# Designing a minibinder against a FliL family protein

The target is a flagellar basal body-associated FliL family protein from Acetobacteraceae.

Target sequence: MAAALIPAVLAPLHAAQAAEAPKKEFEYVTLGDFTVNLPAASRRMSYVVVSVTLETQAAQTQQFKDLSPRLKQAVLQRLMAMSERQELRPGRTDPTTLRDNLFDSLARIQEEGLKDVVITRLIHS

Starting binder: MEEIAREILRRIFKELKKLGVNLDDFLDELMEYIYKNAVRALEDIGDDLEELKEYLYEMVVNYLVAVEPEYADRFREIVSRVLSEFH

Computed backbone of the complex, before any changes:
Amino acid sequence: MAAALIPAVLAPLHAAQAAEAPKKEFEYVTLGDFTVNLPAASRRMSYVVVSVTLETQAAQTQQFKDLSPRLKQAVLQRLMAMSERQELRPGRTDPTTLRDNLFDSLARIQEEGLKDVVITRLIHS
Amino acid sequence: MEEIAREILRRIFKELKKLGVNLDDFLDELMEYIYKNAVRALEDIGDDLEELKEYLYEMVVNYLVAVEPEYADRFREIVSRVLSEFH
């Protein structure tokens, strides 16, 4: 007679917690390629291409994706300012300084979860 | 020619504000940047209006598409339309 009371209560609870998803601690958000004119005394087109990727904490990655247009504007604004200061010319472009300048600009928009700014390409033409 | 470049950029900026994309501070800085570079380029362009229009098209479209690539066709259309008003 005791066997009739037990089965209905115990069966459904445990299966819902058996699935476990892997956690990523850091993720990458690609902002894209930014082509910036280098000021010159002639109309010959001198430019630099800067490819920018963010390393983000996983918890904030979607926030960075949602902010992408604003982040792209900030990158381009900083690059234009650096170009006017002659800081993007061949032989004068320090990748560490460039990374630090971009990090500062982007952190003013979203500091939480911004681990690094990675410059994946830097090409002068 | 400087006055023409400024007026072209002013009209482009006016039409871009109608799109309602959140670009306000960026557009101001971009237009000033492009204007300064256009003035420098006039030493080579001289009085060639069609060459000035080509220069401004490439500059404006390049920077806008980098920020909002989904609007690329709209940006090209607006810039082309404004440029077609200058003779």
């Amino acid at each position: 007679m005791a066997a009739a009371l037990i089965p209905a209560v115990l069966a459904p609870l445990h299966a819902a917690q058996a699935a476990e998803a892997p956690k990523k601690e850091f993720e990458y958000v690609t902002l894209g390629d930014f082509t910036v004119n280098l000021p010159a005394a002639s109309r010959r087109m001198s430019y630099v291409v800067v490819s920018v990727t963010l390393e983000t904490q996983a918890a904030q990655t979607q926030q960075f994706k949602d902010l992408s247009p604003r982040l792209k504007q900030a990158v381009l604004q900083r690059l234009m300012a650096m170009s006017e200061r002659q800081e993007l010319r061949p032989g004068r472009t320090d990748p560490t300084t460039l990374r630090d300048n971009l990090f500062d600009s982007l952190a003013r928009i979203q500091e939480e979860g911004l681990k690094d700014v990675v410059i994946t390409r830097l090409i002068h033409s | 020619m400087e006055e023409i470049a400024r007026e072209i950029l002013r009209r482009i900026f006016k039409e871009l504000k109608k799109l309602g994309v959140n670009l306000d501070d960026f557009l101001d800085e971009l237009m000033e940047y492009i204007y300064k570079n256009a003035v420098r380029a006039l030493e080579d362009i001289g009085d060639d209006l069609e060459e000035l229009k080509e220069y401004l098209y490439e500059m404006v479209v390049n920077y806008l598409v980098a920020v909002e690539p989904e609007y690329a066709d709209r940006f090209r259309e607006i810039v082309s339309r404004v440029l077609s008003e200058f003779h």

Every structure and binding outcome here is computed, and none is measured.

## Along the target helix

What does P69Q do to a binder loop proline that only grazes target K72?

Predicted binding is reduced. The glutamine finds no lasting contact, and the loop may miss proline's rigidity. The starting binder remains the parent, the best design so far, which is replaced only when a step improves on it.

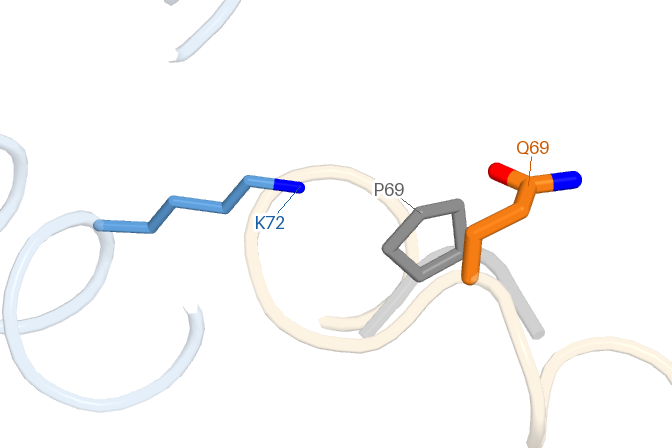
P69Q near target K72, with the old side chain gray, the new one orange and target residues blue. The close-ups each come from a single predicted structure, whose polar contacts are dashed; the text follows the consensus of the predictions, so the two can differ.

Binder E29 packs against and hydrogen-bonds to target Q77, while V67 rests on target K72 and Q73. What follows from E29Y+V67L?

The variant is expected to be a much weaker binder. Y29 lies against target Q77 and M80 without the hydrogen bond, and L67 additionally reaches target L76. Hydrogen bonds to target Q73 and S83 also disappear. Lost polar contacts or crowding could be responsible, but neither substitution is tested alone.

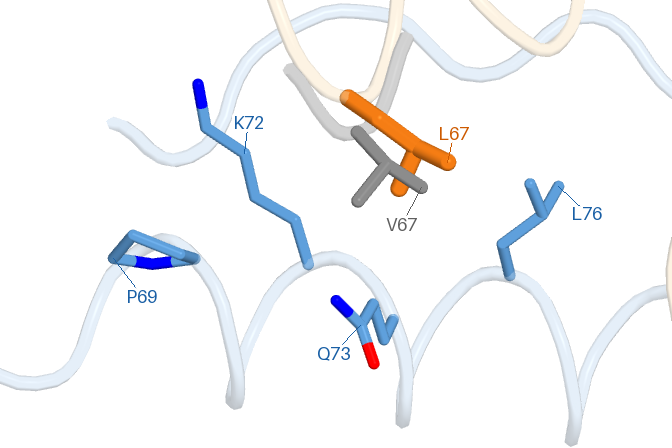
V67L beside target P69, K72, Q73 and L76.

How does E29D+M59F fare, shortening that same partner of target Q77 and replacing a methionine that touches target N37?

Predicted binding is improved, and both substitutions enter the parent. D29 keeps the hydrogen bond to target Q77, and F59 still meets target N37. Less flexible side chains may make these contacts more cheaply, though their contributions cannot be separated.

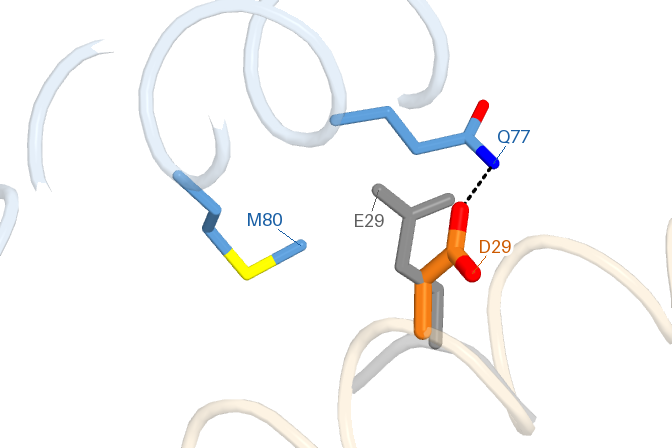
E29D beside target Q77 and M80.

Binder F26 lies across target Q73, L76 and Q77. What happens with F26R?

Predicted binding is sharply reduced, and the variant cannot be placed reliably on the target. The ring probably covers a nonpolar stretch of helix surface that suits a flexible, charged arginine poorly.

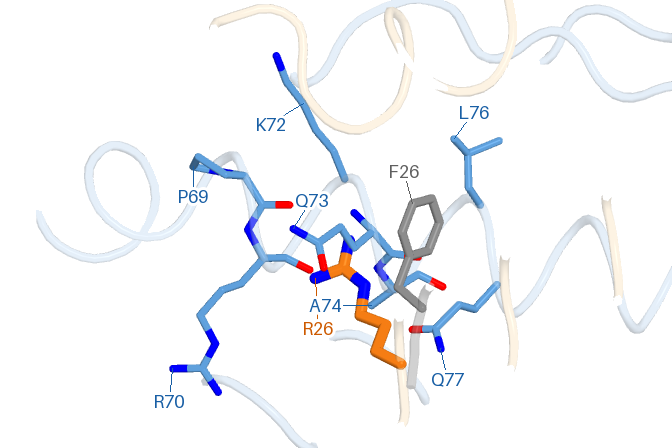
F26R laid onto the parent's pose, near target Q73, L76 and Q77.

## Between the target strand and helix

Binder A66 makes only glancing contact with target K72. What is the effect of A66Q?

This design is expected to be a stronger binder and becomes the parent. Q66 hydrogen-bonds to the backbone of target T35 and packs against T35 and L76. Glutamine apparently has the reach and polar tip to engage a strand that alanine cannot. Farther away, binder E51 gains a salt bridge to target R43.

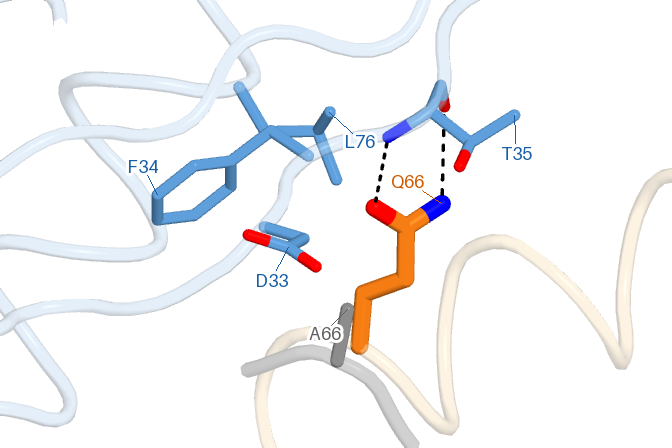
A66Q with target D33, F34, T35 and L76.

Binder F26 covers the target helix from Q73 to M80, while Y63 packs against target V36, N37, L76 and M80 and hydrogen-bonds to N37. What does F26Y+Y63Q do?

It reduces predicted binding. Y26 keeps the helix contacts, but Q63 offers only a hydrogen bond to the backbone of target T35. Losing the ring that spans strand and helix is the likelier cause, although the pairing leaves this unproven.

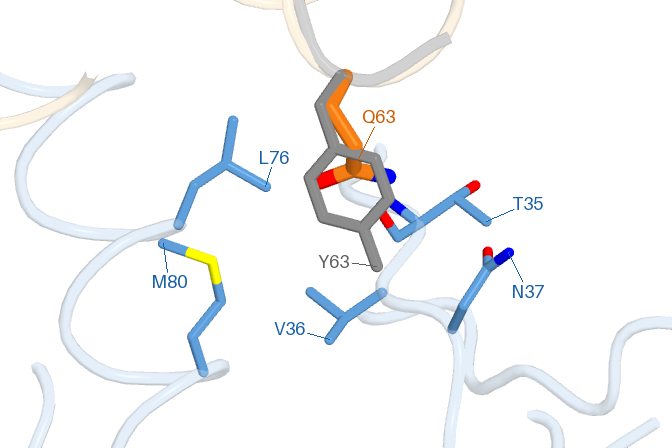
Y63Q with target T35, V36, N37, L76 and M80.

## Around the target loop

Binder N37 hydrogen-bonds to target E84, and binder D44 touches target S42 and holds R43 through hydrogen bonds and a salt bridge. What comes of N37Y+D44W?

Predicted binding is essentially unchanged. Y37 bonds to the backbone of target N37 and L38 and packs along the loop, while W44 keeps only the packing against target S42 and R43. Gains at one site may offset losses at the other.

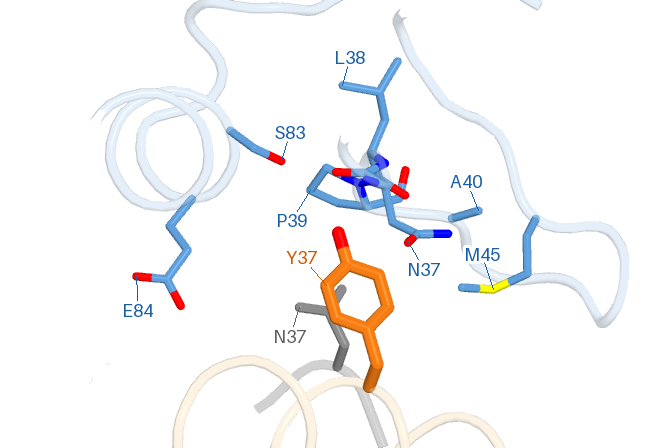
Binder N37Y near target N37, L38, P39, M45 and E84.

What about A41E, at a binder alanine that skims the target loop from A40 to R43?

The prediction for binding stays about level. The glutamate makes no steady contact, even with target R43 nearby, so it may simply face solvent.

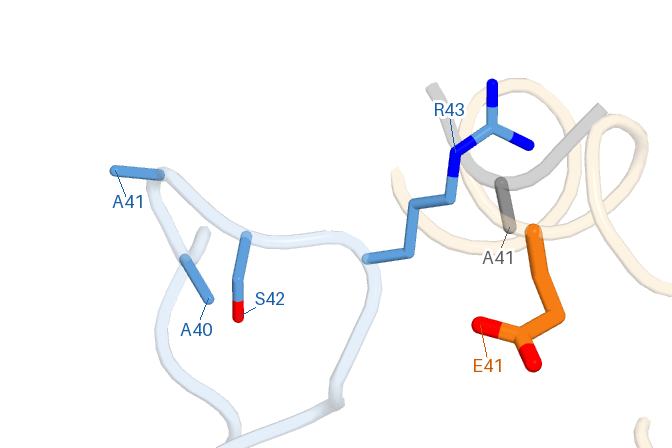
Binder A41E beside target A40, A41, S42 and R43.

With binder N37 bonded to target E84, and F59 resting on target N37 and M45, how does N37H+F59M compare?

Predicted binding hardly moves. H37 keeps the bond to target E84 and adds packing against target N37 and L38, while M59 loses touch with target M45. These differences may be minor, or may cancel.

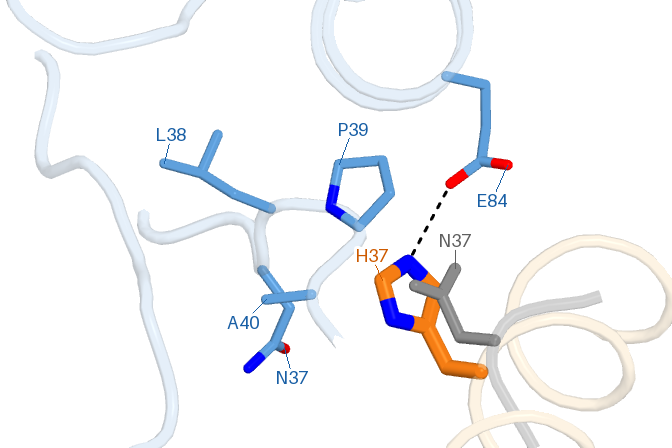
Binder N37H near target N37, L38, P39, A40 and E84.

A41E+D44L changes the binder alanine skimming the loop and the aspartate paired with target R43. What is the result?

Predicted binding is about the same. E41 has no stable partner, and L44 only brushes target R43. The contacts do not explain why losing the salt bridge costs so little here.

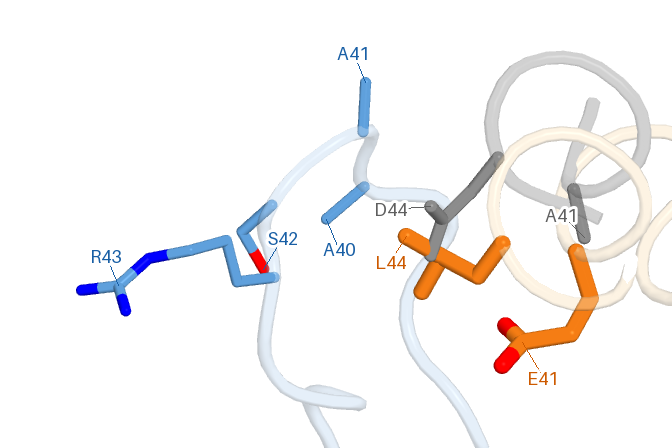
Binder D44L and A41E beside target A40, A41, S42 and R43.

## The strand and its neighbours

Binder Y55 lies against target R43 and M45, and Q66 bonds to the backbone of target T35 while touching L76. What does Y55I+Q66M bring?

A far weaker binder is expected. I55 retains only target M45, and M66 packs against target F34 and L76 without the backbone bond. That bond and the tyrosine's broad surface are both plausible losses, and binder R40 also gives up its salt bridge to target E84.

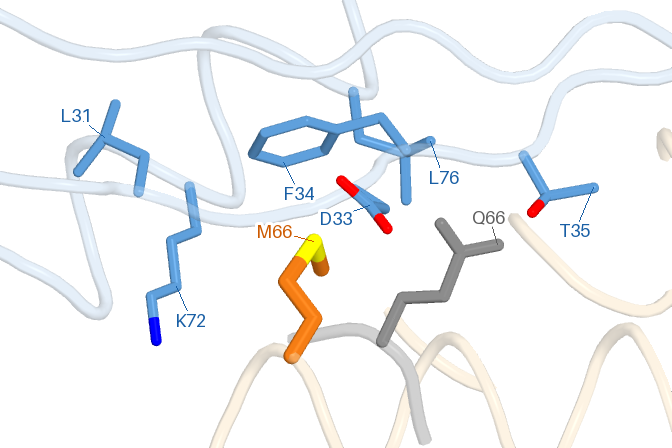
Q66M near target F34, T35 and L76.

How does F59Y, adding a hydroxyl to the ring over target N37 and M45, affect the design?

It leaves predicted binding practically unchanged. Y59 still meets target N37, though no longer M45, and its hydroxyl gains no bond to the target. The M45 contact from this position seems dispensable.

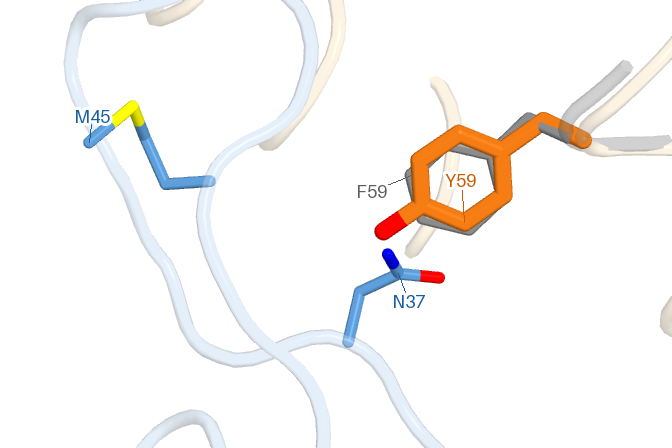
F59Y beside target N37 and M45.

F59L+Q66E replaces that same ring along with the glutamine bonded to target T35. What happens?

Predicted binding is greatly reduced. L59 still touches target N37, and E66 hydrogen-bonds to target T35 but leaves L76. The salt bridges to target R43 also vanish. A negative charge near target D33 may be unfavorable, though F59L could share the blame.

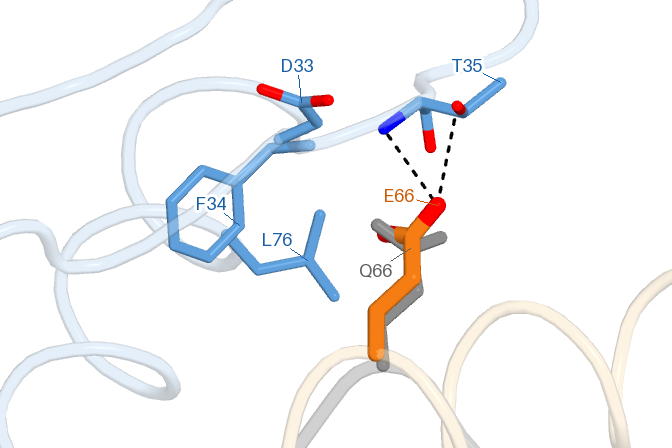
Q66E with target D33, F34, T35 and L76.

Binder K36 scarcely reaches target E84, whereas Y63 spans the target strand and helix. Where does K36R+Y63L lead?

The design is expected to bind much more weakly. R36 forms a salt bridge with target E84, but L63 touches only target L76 and cannot hydrogen-bond to the strand. Together with the earlier Y63Q pairing, this suggests that the tyrosine's reach and hydroxyl are hard to replace.

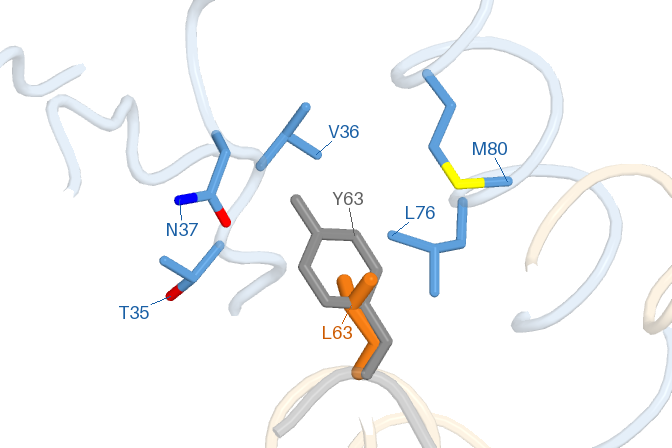
Y63L with target T35, V36, N37, L76 and M80.

## The binder's second helix and the loop before it

Binder R40 leans on target P39 and forms a salt bridge with target E84. What does R40G do?

Predicted binding shows no clear change. Glycine makes no lasting contact, but binder K36 now pairs with target E84, which may compensate.

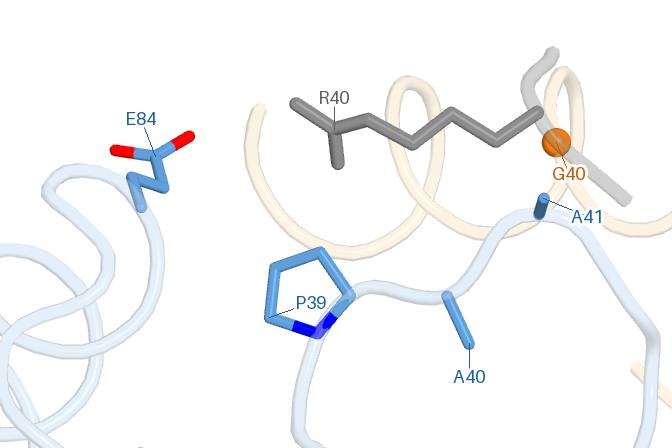
R40G near target P39, A40, A41 and E84.

Binder Y33 packs against target M80, S83 and E84 and hydrogen-bonds to target S83 and the N37 backbone. Binder E43 touches target A41. How does Y33N+E43D fare?

Predicted binding is roughly unchanged. N33 keeps only target M80, and D43 still meets target A41. The tyrosine's contacts may bring little net benefit, perhaps because burying its hydroxyl has a cost.

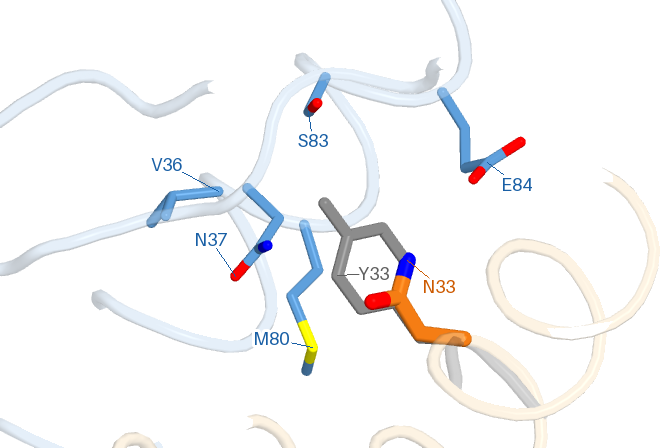
Y33N with target V36, N37, M80, S83 and E84.

What does D44L do by itself, replacing the aspartate that touches target S42 and pairs with R43?

Predicted binding is strongly reduced. L44 packs against target R43 without polar bonds, and binder E43, I45 and E51 lose packing on the loop. Yet D44L is tolerated alongside A41E, as is D44W alongside N37Y, so the missing salt bridge is not a sufficient explanation. The effect appears to depend on neighbouring residues.

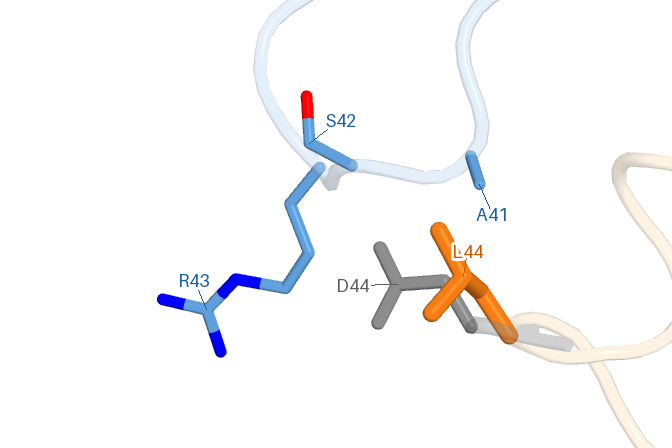
D44L beside target A41, S42 and R43.

Binder N22 makes a backbone hydrogen bond to target Q73, and Y33 bonds to target N37 and S83 while packing against the helix. What follows from N22F+Y33F?

Predicted binding is improved, and both substitutions are kept. F22 rests on target Q73, whose hydrogen bond passes to the backbone of binder L23. F33 packs against target V36, N37, M80, S83 and E84. Nonpolar packing may suit this site better than a buried hydroxyl, but either substitution could supply the gain.

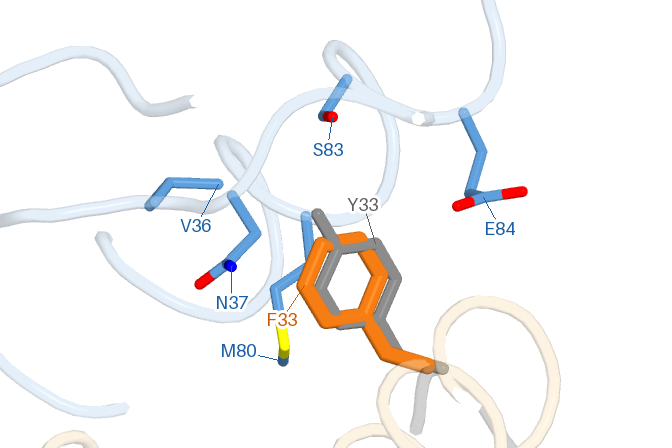
Y33F with target V36, N37, M80, S83 and E84.

## The whole interface

The best design carries N22F+E29D+Y33F+M59F+A66Q and is expected to be a much stronger binder than the starting one.

Final binder: MEEIAREILRRIFKELKKLGVFLDDFLDDLMEFIYKNAVRALEDIGDDLEELKEYLYEFVVNYLVQVEPEYADRFREIVSRVLSEFH

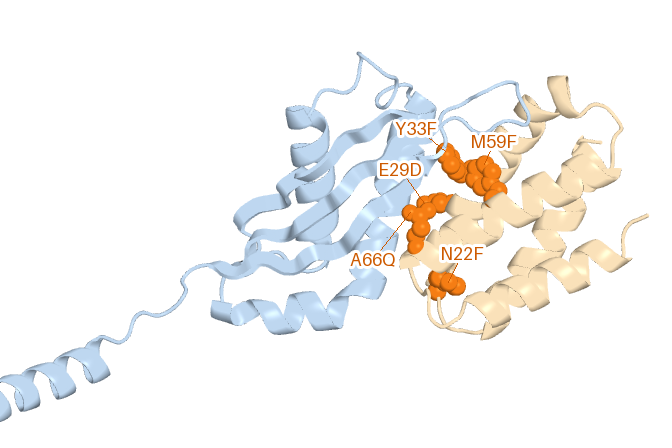
The final complex, with the target pale blue, the binder pale orange and side chains that differ from the start as orange spheres.

The predictions favor aromatic packing along the target helix, combined with hydrogen bonds to the neighbouring strand. Binder F26 covers target Q73, L76 and Q77, Y63 links target L76 and M80 to N37, and a neutral glutamine at binder position 66 reaches the backbone of target T35. Single substitutions support F26 and Q66. The evidence for Y63, for phenylalanines at 22 and 33, and for a short acid at 29 facing target Q77 comes from pairs.

At the target loop, the predictions favor keeping binder D44 opposite R43, although some combinations tolerate its loss. Binder positions 37, 40, 41 and 43 appear more forgiving, and 59 accepts either phenylalanine or tyrosine. The changes they argue against are arginine at 26, glutamine in place of the binder's P69 and, less certainly, smaller side chains at 63 or methionine or glutamate at 66.